Client: What surface does this nanobody cover on the target, a serine aminopeptidase S33 domain-containing protein from Aphanomyces astaci?

The target sequence is: MAAFHQLPFTKFARSTGQHIAYSKLDPSVASTSASRTFVCVADLGEIRYTYRFLAPLLAQAGHTAYMVDLRGMGDSSSRYSSYSVESCTEDIDALVESIASPVA

The starting nanobody is: QVQLQESGGGLVQAGGSLRLSCTTSGLTSSIFMMSWFRQAPGEEREFVGAILVASGYTDYADSVKGRFTISRDNAKNTFYLQMNSLKTEDTAVYYCAAILSSRSRIVILRFYWGQGTQVTVSS

Predicted complex (target, then binder):
């Protein structure tokens, strides 16, 4: 049985000492005007590794893919004061805003 | 409302073939990607394969490569999973799952799931 390797991740800071983990996969072919950025959020009870097959397919089609762990899951921080749908939505909204307005 | 329904499951002997269908209705936009997953009792849901509709690109789990093929009926919103050289370990409930197109440059990816169809591969 082959061992699963951990997927490298980036910490997206949300509060003091707390983060949301994501893995970014860049396009494997040249991007076009039709290229999109996909934010692939693992469902409750899952981790971003669930996208290990789908994200490369997006990259082969010229898209960028972010594979994201919700708070309390995978490599994301687990010491938040809230785990409500609203709080998880705020995390994803903040990440999307960061992607839309990158720092060079 | 977006609905996906699988059909074509059943009992088949090892080495046999089976073709599953995924029929879609209520789409709010075109399908960007159609995927197939399977889940055996007591196991986690497993990726089987996917097609990016616009490009025709496909990818499959190693366990099914060369045996399973995803295709589409362009005249209808129906996708197929052709399963050849079936093995007992292919026994599972099979689900189709769709991602719809968006015009946003940044898209939060969301699957719409079917109800599942049982495939049983005997000895």
């Amino acid at each position: 049985m082959a061992a699963f390797h951990q997927l490298p991740f980036t910490k997206f800071a949300r509060s003091t000492g707390q983060h949301i983990a994501y893995s970014k996969l860049d396009p494997s072919v040249a991007s076009t005007s039709a290229s999109r950025t996909f934010v692939c959020v693992a469902d409750l009870g899952e981790i971003r590794y669930t996208y290990r097959f789908l994200a490369p397919l997006l990259a082969q089609a010229g898209h960028t893919a972010y594979m994201v762990d919700l708070r309390g899951m995978g490599d994301s921080s687990s010491r938040y004061s809230s785990y409500s749908v609203e709080s998880c939505t705020e995390d994803i909204d903040a990440l999307v805003e960061s992607i839309a307005s990158p720092v060079a | 409302q977006v609905q996906l329904q699988e059909s074509g499951g059943g009992l088949v002997q090892a080495g046999g073939s089976l073709r599953l269908s995924c029929t879609t209705s209520g789409l709010t936009s075109s399908i960007f990607m159609m995927s197939w997953f399977r889940q055996a009792p007591g196991e986690e849901r497993e990726f089987v394969g996917a097609i990016l509709v616009a490009s025709g690109y496909t990818d499959y789990a190693d366990s099914v490569k060369g045996r399973f093929t995803i295709s589409r009926d362009n005249a209808k919103n129906t996708f197929y999973l052709q399963m050849n050289s079936l093995k007992t370990e292919d026994t599972a409930v099979y689900y189709c799952a769709a991602i719809l197109s968006s015009r946003s440059r940044i898209v939060i990816l969301r699957f719409y799931w079917g109800q599942g169809t049982q495939v049983t591969v005997s000895s």

Consultant: It covers a largely hydrophobic patch of strand and helices. The binder's CDR3 pairs with the target strand at Thr37 and Val39, while its other loops and framework meet the helical stretch from target Phe53 to Ala61. Numbering is sequential along each chain, without an antibody scheme. All structures and outcomes here come from prediction, so real binding may differ.

Client: What happens on mutating Phe32 to Trp in CDR1?

Consultant: The mutant is a poorer predicted binder. Phe32 nestles among target Phe38, Leu58 and His63, whereas Trp keeps Leu58 and trades the others for Leu54. The larger ring may not fit the original niche.

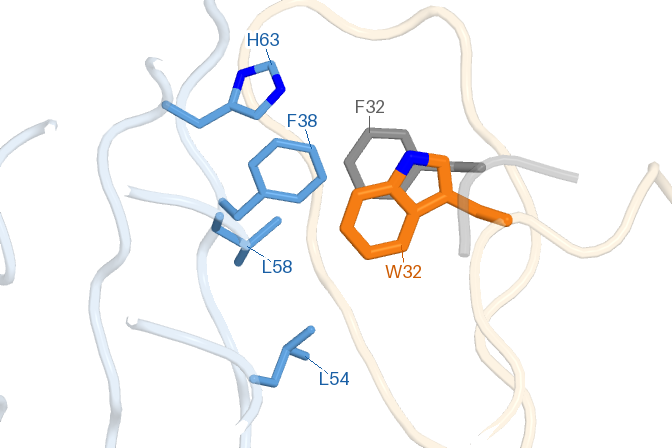
Phe32 to Trp beside target Phe38, Leu54, Leu58 and His63, with the old side chain gray, the new one orange and target residues blue. Dashes in these pictures mark polar contacts in a single prediction; the discussion ignores those that don't recur across predictions.

Client: What about Tyr57 to His in CDR2 with Phe111 to Tyr in CDR3?

Consultant: The calculation disfavors the pair. Tyr57 rests against target Gln60, but His only grazes target Leu57. The ring at 111 moves from target Leu54 to Tyr51. Either mutation could be responsible.

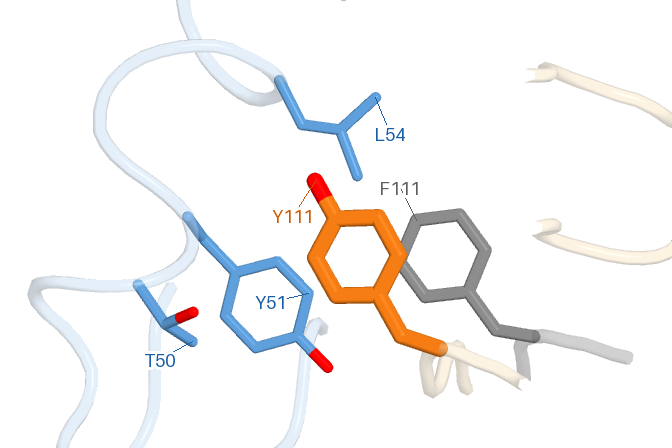
Phe111 to Tyr, with target Thr50, Tyr51 and Leu54.

Client: And Phe32 to Tyr?

Consultant: That is computed to be unfavorable. The mutant cannot be placed reliably, so its contacts are unknown. Perhaps the niche by target Phe38 and Leu58 has no room for an added hydroxyl.

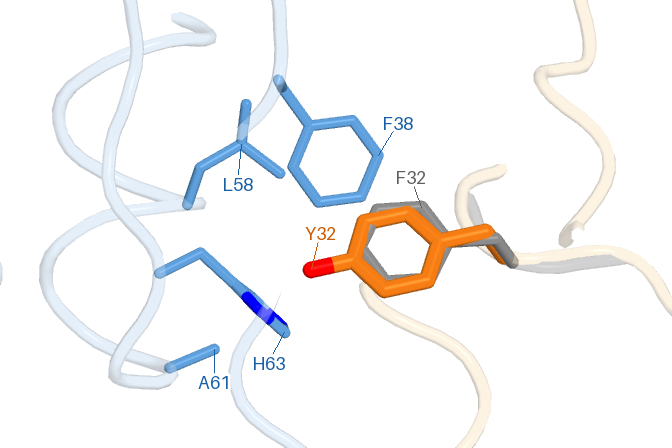
Phe32 to Tyr laid onto the parent's pose, with target Phe38, Leu58, Ala61 and His63.

Client: How does Arg105 to Gly fare in CDR3?

Consultant: It is a far poorer predicted binder. Arg105 hydrogen-bonds to target Thr37, backbone to backbone, and with Gly the binding pose becomes uncertain. Glycine could make the same bond, but its flexibility may loosen the pairing.

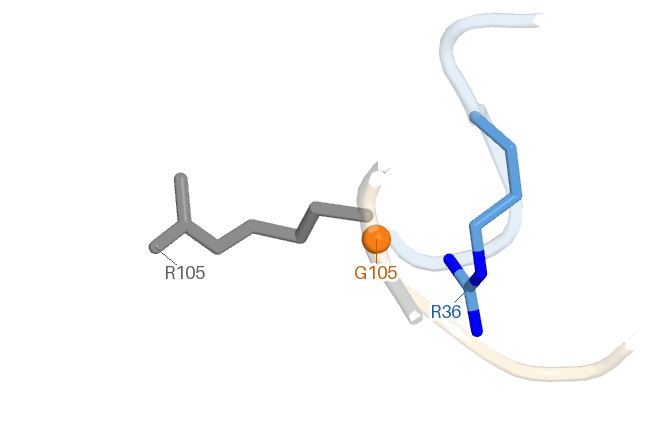
Arg105 to Gly, near target Arg36.

Client: Suppose we combine Ser104 to Asn with Ile108 to Val?

Consultant: Predicted binding is about unchanged, and the parent sequence stays. Asn104 preserves the backbone hydrogen bond to target Arg36. Ile108 lies against target Ile92 and Val96; Val keeps only Ile92, but remains hydrophobic and suited to a strand.

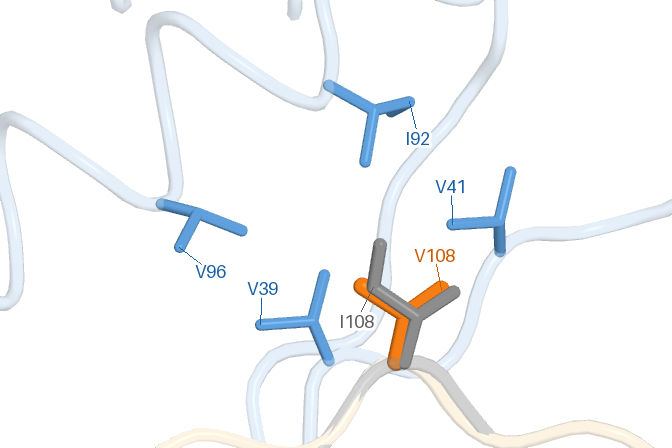
Ile108 to Val, with target Val39, Val41, Ile92 and Val96.

Client: What of Leu52 to Phe in CDR2 with Leu109 to Ile in CDR3?

Consultant: This mutant is disfavored. Residue 52 shifts from target Ala61 to Leu57 and Leu58. Ile109 retains target Phe38 and Cys40 and adds side-chain contact with Val39 and Leu54. However, binder Phe47 loses target Leu54 and binder Tyr57 loses Gln60, so the new contacts may come at the expense of the overall fit.

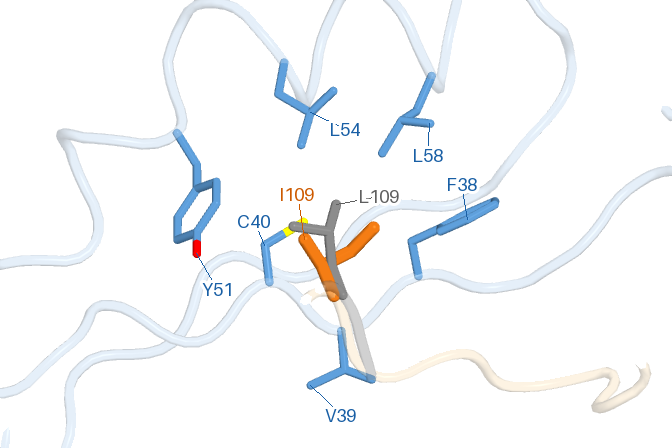
Leu109 to Ile, with target Phe38, Val39, Cys40, Tyr51, Leu54 and Leu58.

Client: And Leu52 to Val with Arg105 to Lys?

Consultant: The result is a poorer predicted binder. Val52 no longer reaches target Ala61, while Lys105 keeps the backbone bond to Thr37. The lost contact is a plausible cause, though Lys may contribute.

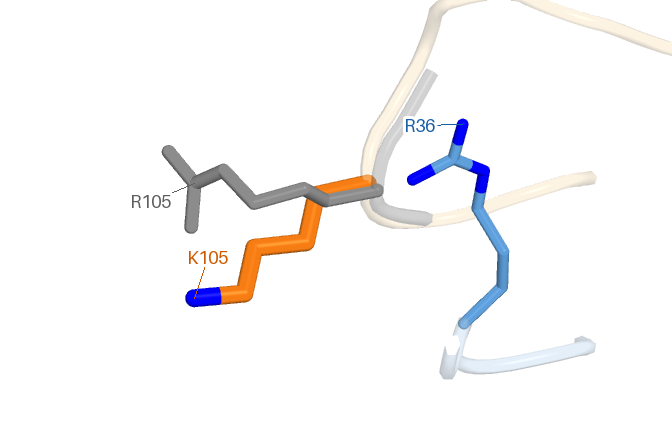
Arg105 to Lys, near target Arg36.

Client: What does Val107 to His do?

Consultant: It is computed to be unfavorable. His keeps the backbone bonds to target Thr37 and Val39 and the contact with Phe38, and adds Arg36. But binder Ser104 loses its bond to Arg36, and binder Phe32 leaves His63. A bulkier, polar ring may unsettle its neighbors.

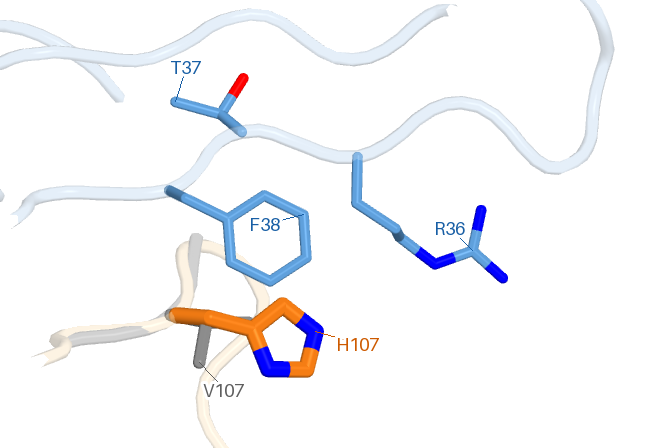
Val107 to His, with target Arg36, Thr37 and Phe38.

Client: How about Ile108 to Ser with Phe111 to Leu?

Consultant: The calculation disfavors them. Ser only brushes target Ile92 and Val96, which Ile covers, whereas Leu111 keeps target Leu54 and adds Tyr51. That points to the small, polar serine on a hydrophobic surface, without isolating it.

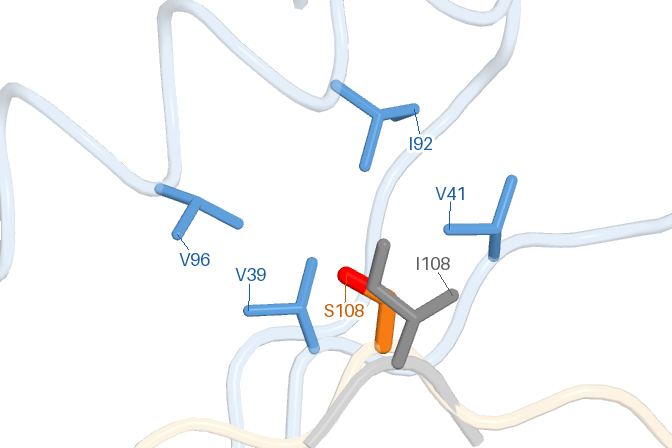
Ile108 to Ser, with target Val39, Val41, Ile92 and Val96.

Client: And Arg105 to Gln?

Consultant: It gives a poorer predicted binder. Gln retains the bond to target Thr37, adds one to the Ser35 backbone and touches Arg36. Elsewhere, binder Phe32 loses His63 and binder Tyr57 loses Gln60. The local contacts do not explain the decline.

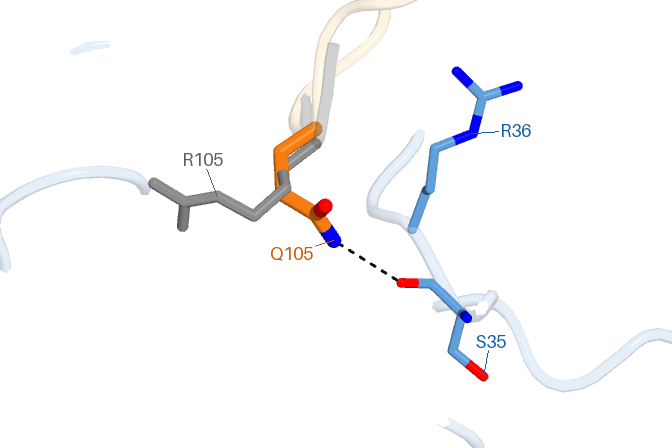
Arg105 to Gln, with target Ser35 and Arg36.

Client: What if Leu109 to Phe accompanies Phe111 to Met?

Consultant: That is computed to be unfavorable, and no dependable pose emerges. In the parent sequence, Leu109 sits against target Phe38 and Cys40, and Phe111 against Leu54. A ring at 109 might crowd the strand, but Met could also matter.

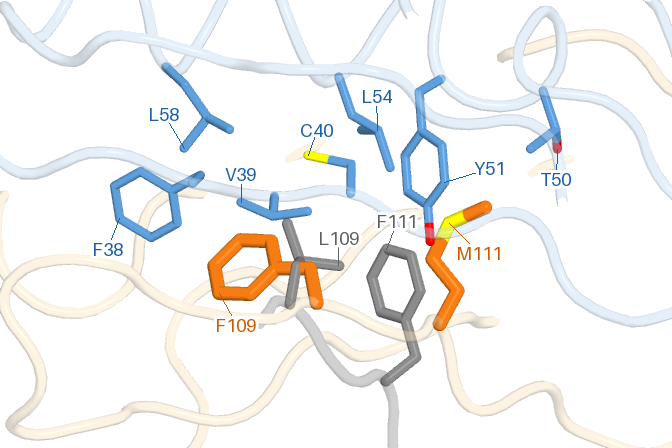
Leu109 to Phe and Phe111 to Met, with target Phe38, Val39, Cys40, Tyr51 and Leu54.

Client: What about Ser102 to Asp with Arg105 to Lys?

Consultant: The pair is disfavored. Asp102 turns a faint contact with target Arg36 into a backbone hydrogen bond, and Lys105 still pairs with Thr37. Binder Phe32 loses His63, but the contacts offer no clear explanation.

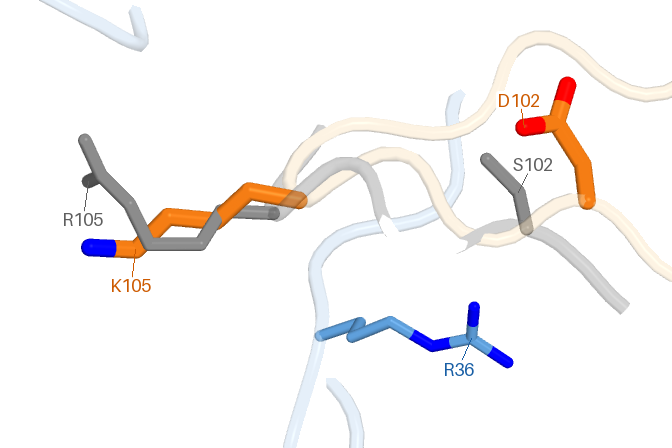
Ser102 to Asp and Arg105 to Lys, near target Arg36.

Client: How does Met33 to Phe in CDR1 fare with Leu109 to Ala?

Consultant: This is a better predicted binder and becomes the parent sequence. Met33 touches target Leu57, while Phe spans Leu54 too. Ala109 gives up Phe38, keeps Cys40 and extends the backbone pairing from Val39 to Val41. Binder Arg110 also gains a salt bridge with target Asp43. A smaller residue may let the strands close up while the ring covers the helix, though their shares cannot be separated.

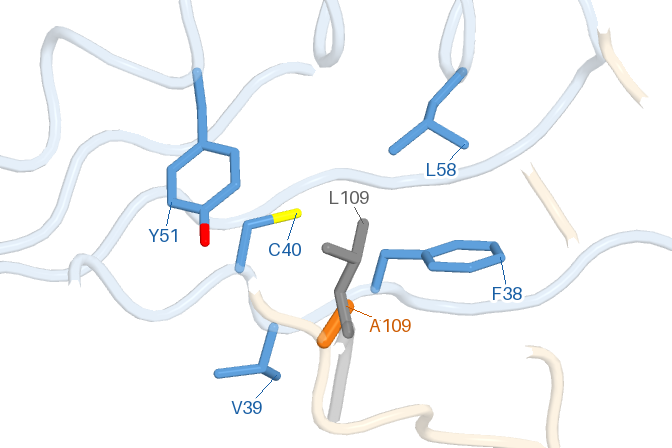
Leu109 to Ala, with target Phe38, Val39, Cys40, Tyr51 and Leu58.

Client: On that parent, what does Arg103 to Gln do?

Consultant: The calculation is essentially indifferent, so the parent sequence is kept. Arg103's backbone hydrogen bond to target Arg36 disappears, and Gln finds no lasting partner. That bond appears dispensable.

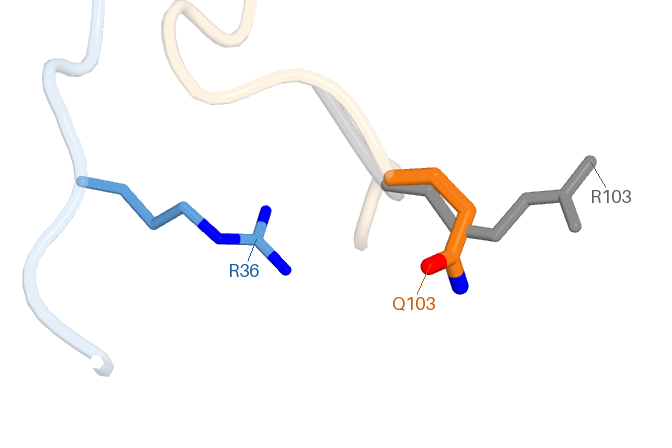
Arg103 to Gln, near target Arg36.

Client: And Ser55 to Glu in CDR2 with Ser102 to Gly?

Consultant: The calculation favors them, and both join the parent sequence. Ser55 has no stable contact, but the longer Glu reaches target Ala61 and hydrogen-bonds to His63. Gly102 keeps the backbone bond to Arg36, binder Ser101 gains a bond to that arginine, and binder Tyr57 settles against Gln60 and Ala61. Either mutation, or both, may help.

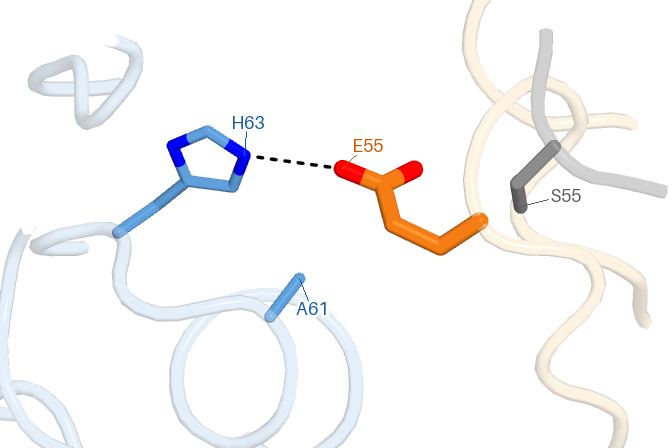
Ser55 to Glu, with target Ala61 and His63.

Client: What about Phe33 to Met with Arg110 to Pro?

Consultant: The mutant is a much poorer predicted binder. Met33 still meets target Leu54 and Leu57 and adds Leu58, while residue 110 makes only light contact either way. Binder Ala109, however, loses its backbone bond to Val41. Proline may distort the paired strand, although losing the ring could also cost something.

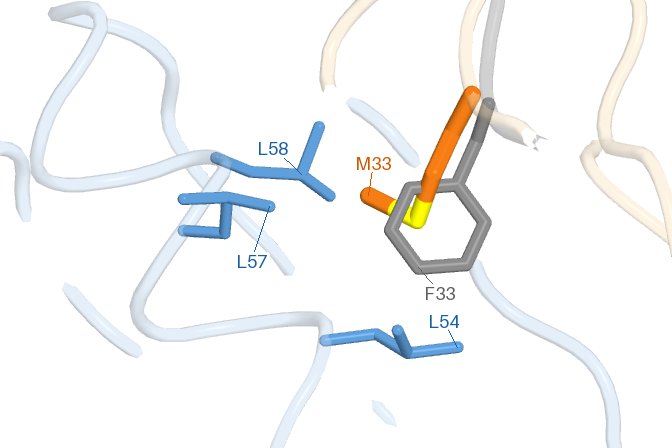
Phe33 to Met, with target Leu54, Leu57 and Leu58.

Client: And Ser104 to Phe with Ala109 to Tyr?

Consultant: They are strongly disfavored by the calculation. Phe104 loses the backbone bond to target Arg36. Tyr109 contacts Phe38 and Tyr51 but forfeits Cys40 and the pairing with Val39 and Val41. Its bulk plausibly pries the strands apart, though Phe104 may share the blame.

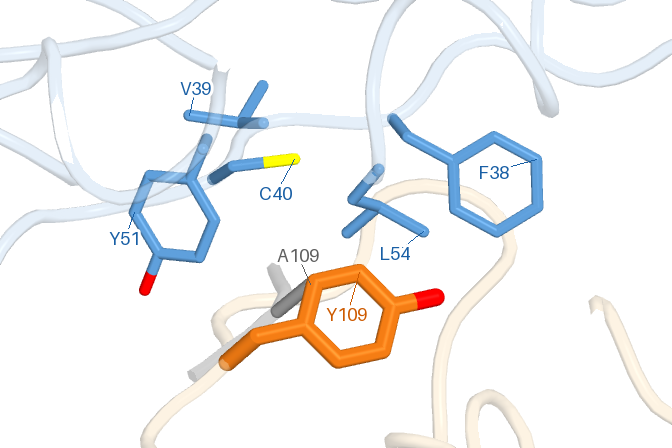
Ala109 to Tyr, with target Phe38, Val39, Cys40, Tyr51 and Leu54.

Client: What happens with Phe32 to Val?

Consultant: It is computed to be favorable and enters the parent sequence. Val keeps target Phe38 and releases Leu58, which binder Phe33 takes up. Binder Phe47 and Ala50 gain target Leu54, although Glu55 loses its bond to His63. Given the Trp and Tyr results on the earlier parent, space seems tight here, and a smaller residue may let the binder settle against the helix.

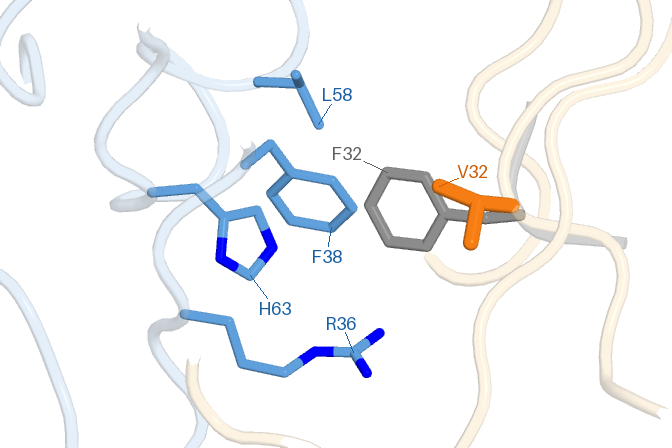
Phe32 to Val, with target Arg36, Phe38, Leu58 and His63.

Client: How about Phe33 to Met with Ile108 to Ala?

Consultant: That yields a far poorer predicted binder. Met33 touches the same target leucines as Phe, but Ala108 loses target Val96 and only skims Ile92. Binder Ala50 also leaves Leu54. Uncovering hydrophobic surface at 108 fits the earlier Ser result, though Met may contribute too.

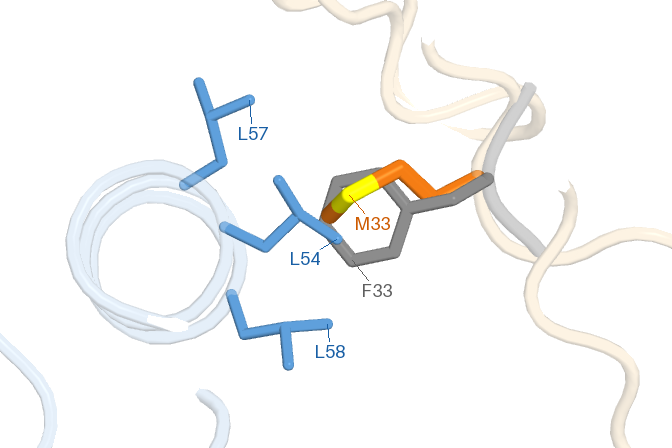
Phe33 to Met, with target Leu54, Leu57 and Leu58.

Client: Which design comes out best overall?

Consultant: The one carrying Phe32 to Val, Met33 to Phe, Ser55 to Glu, Ser102 to Gly and Leu109 to Ala. It is a far better predicted binder than the start, and its interface is modelled with confidence.

Its sequence is: QVQLQESGGGLVQAGGSLRLSCTTSGLTSSIVFMSWFRQAPGEEREFVGAILVAEGYTDYADSVKGRFTISRDNAKNTFYLQMNSLKTEDTAVYYCAAILSGRSRIVIARFYWGQGTQVTVSS

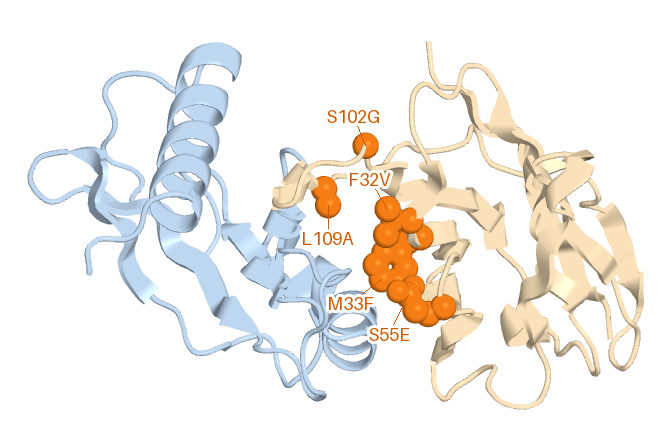
The final complex, with the target pale blue, the binder pale orange and side chains that differ from the start as orange spheres.

Client: So what does this target want from a binder?

Consultant: The predictions favor a CDR3 whose backbone at 105, 107 and 109 pairs with target Thr37, Val39 and Val41. Along it, they prefer Arg at 105, Val at 107 and a small residue at 109, with branched hydrophobic side chains at 106 and 108 covering the target helix from Ile92 to Ala100.

Over target Leu54, Leu57 and Leu58, they favor hydrophobic cover from binder Phe33, Phe47 and Leu52, with a compact Val32 against target Phe38. At the rim, binder Glu55 and Tyr57 meet target Ala61, while Ser101 and Gly102 hydrogen-bond to target Arg36. Only Val32 is shown to be favorable as a single mutation.

The predictions argue against Trp or Tyr at 32, Gly or Gln at 105 and His at 107. Less directly, since these come in pairs, they discourage Ser or Ala at 108, aromatic rings at 109 and Pro at 110.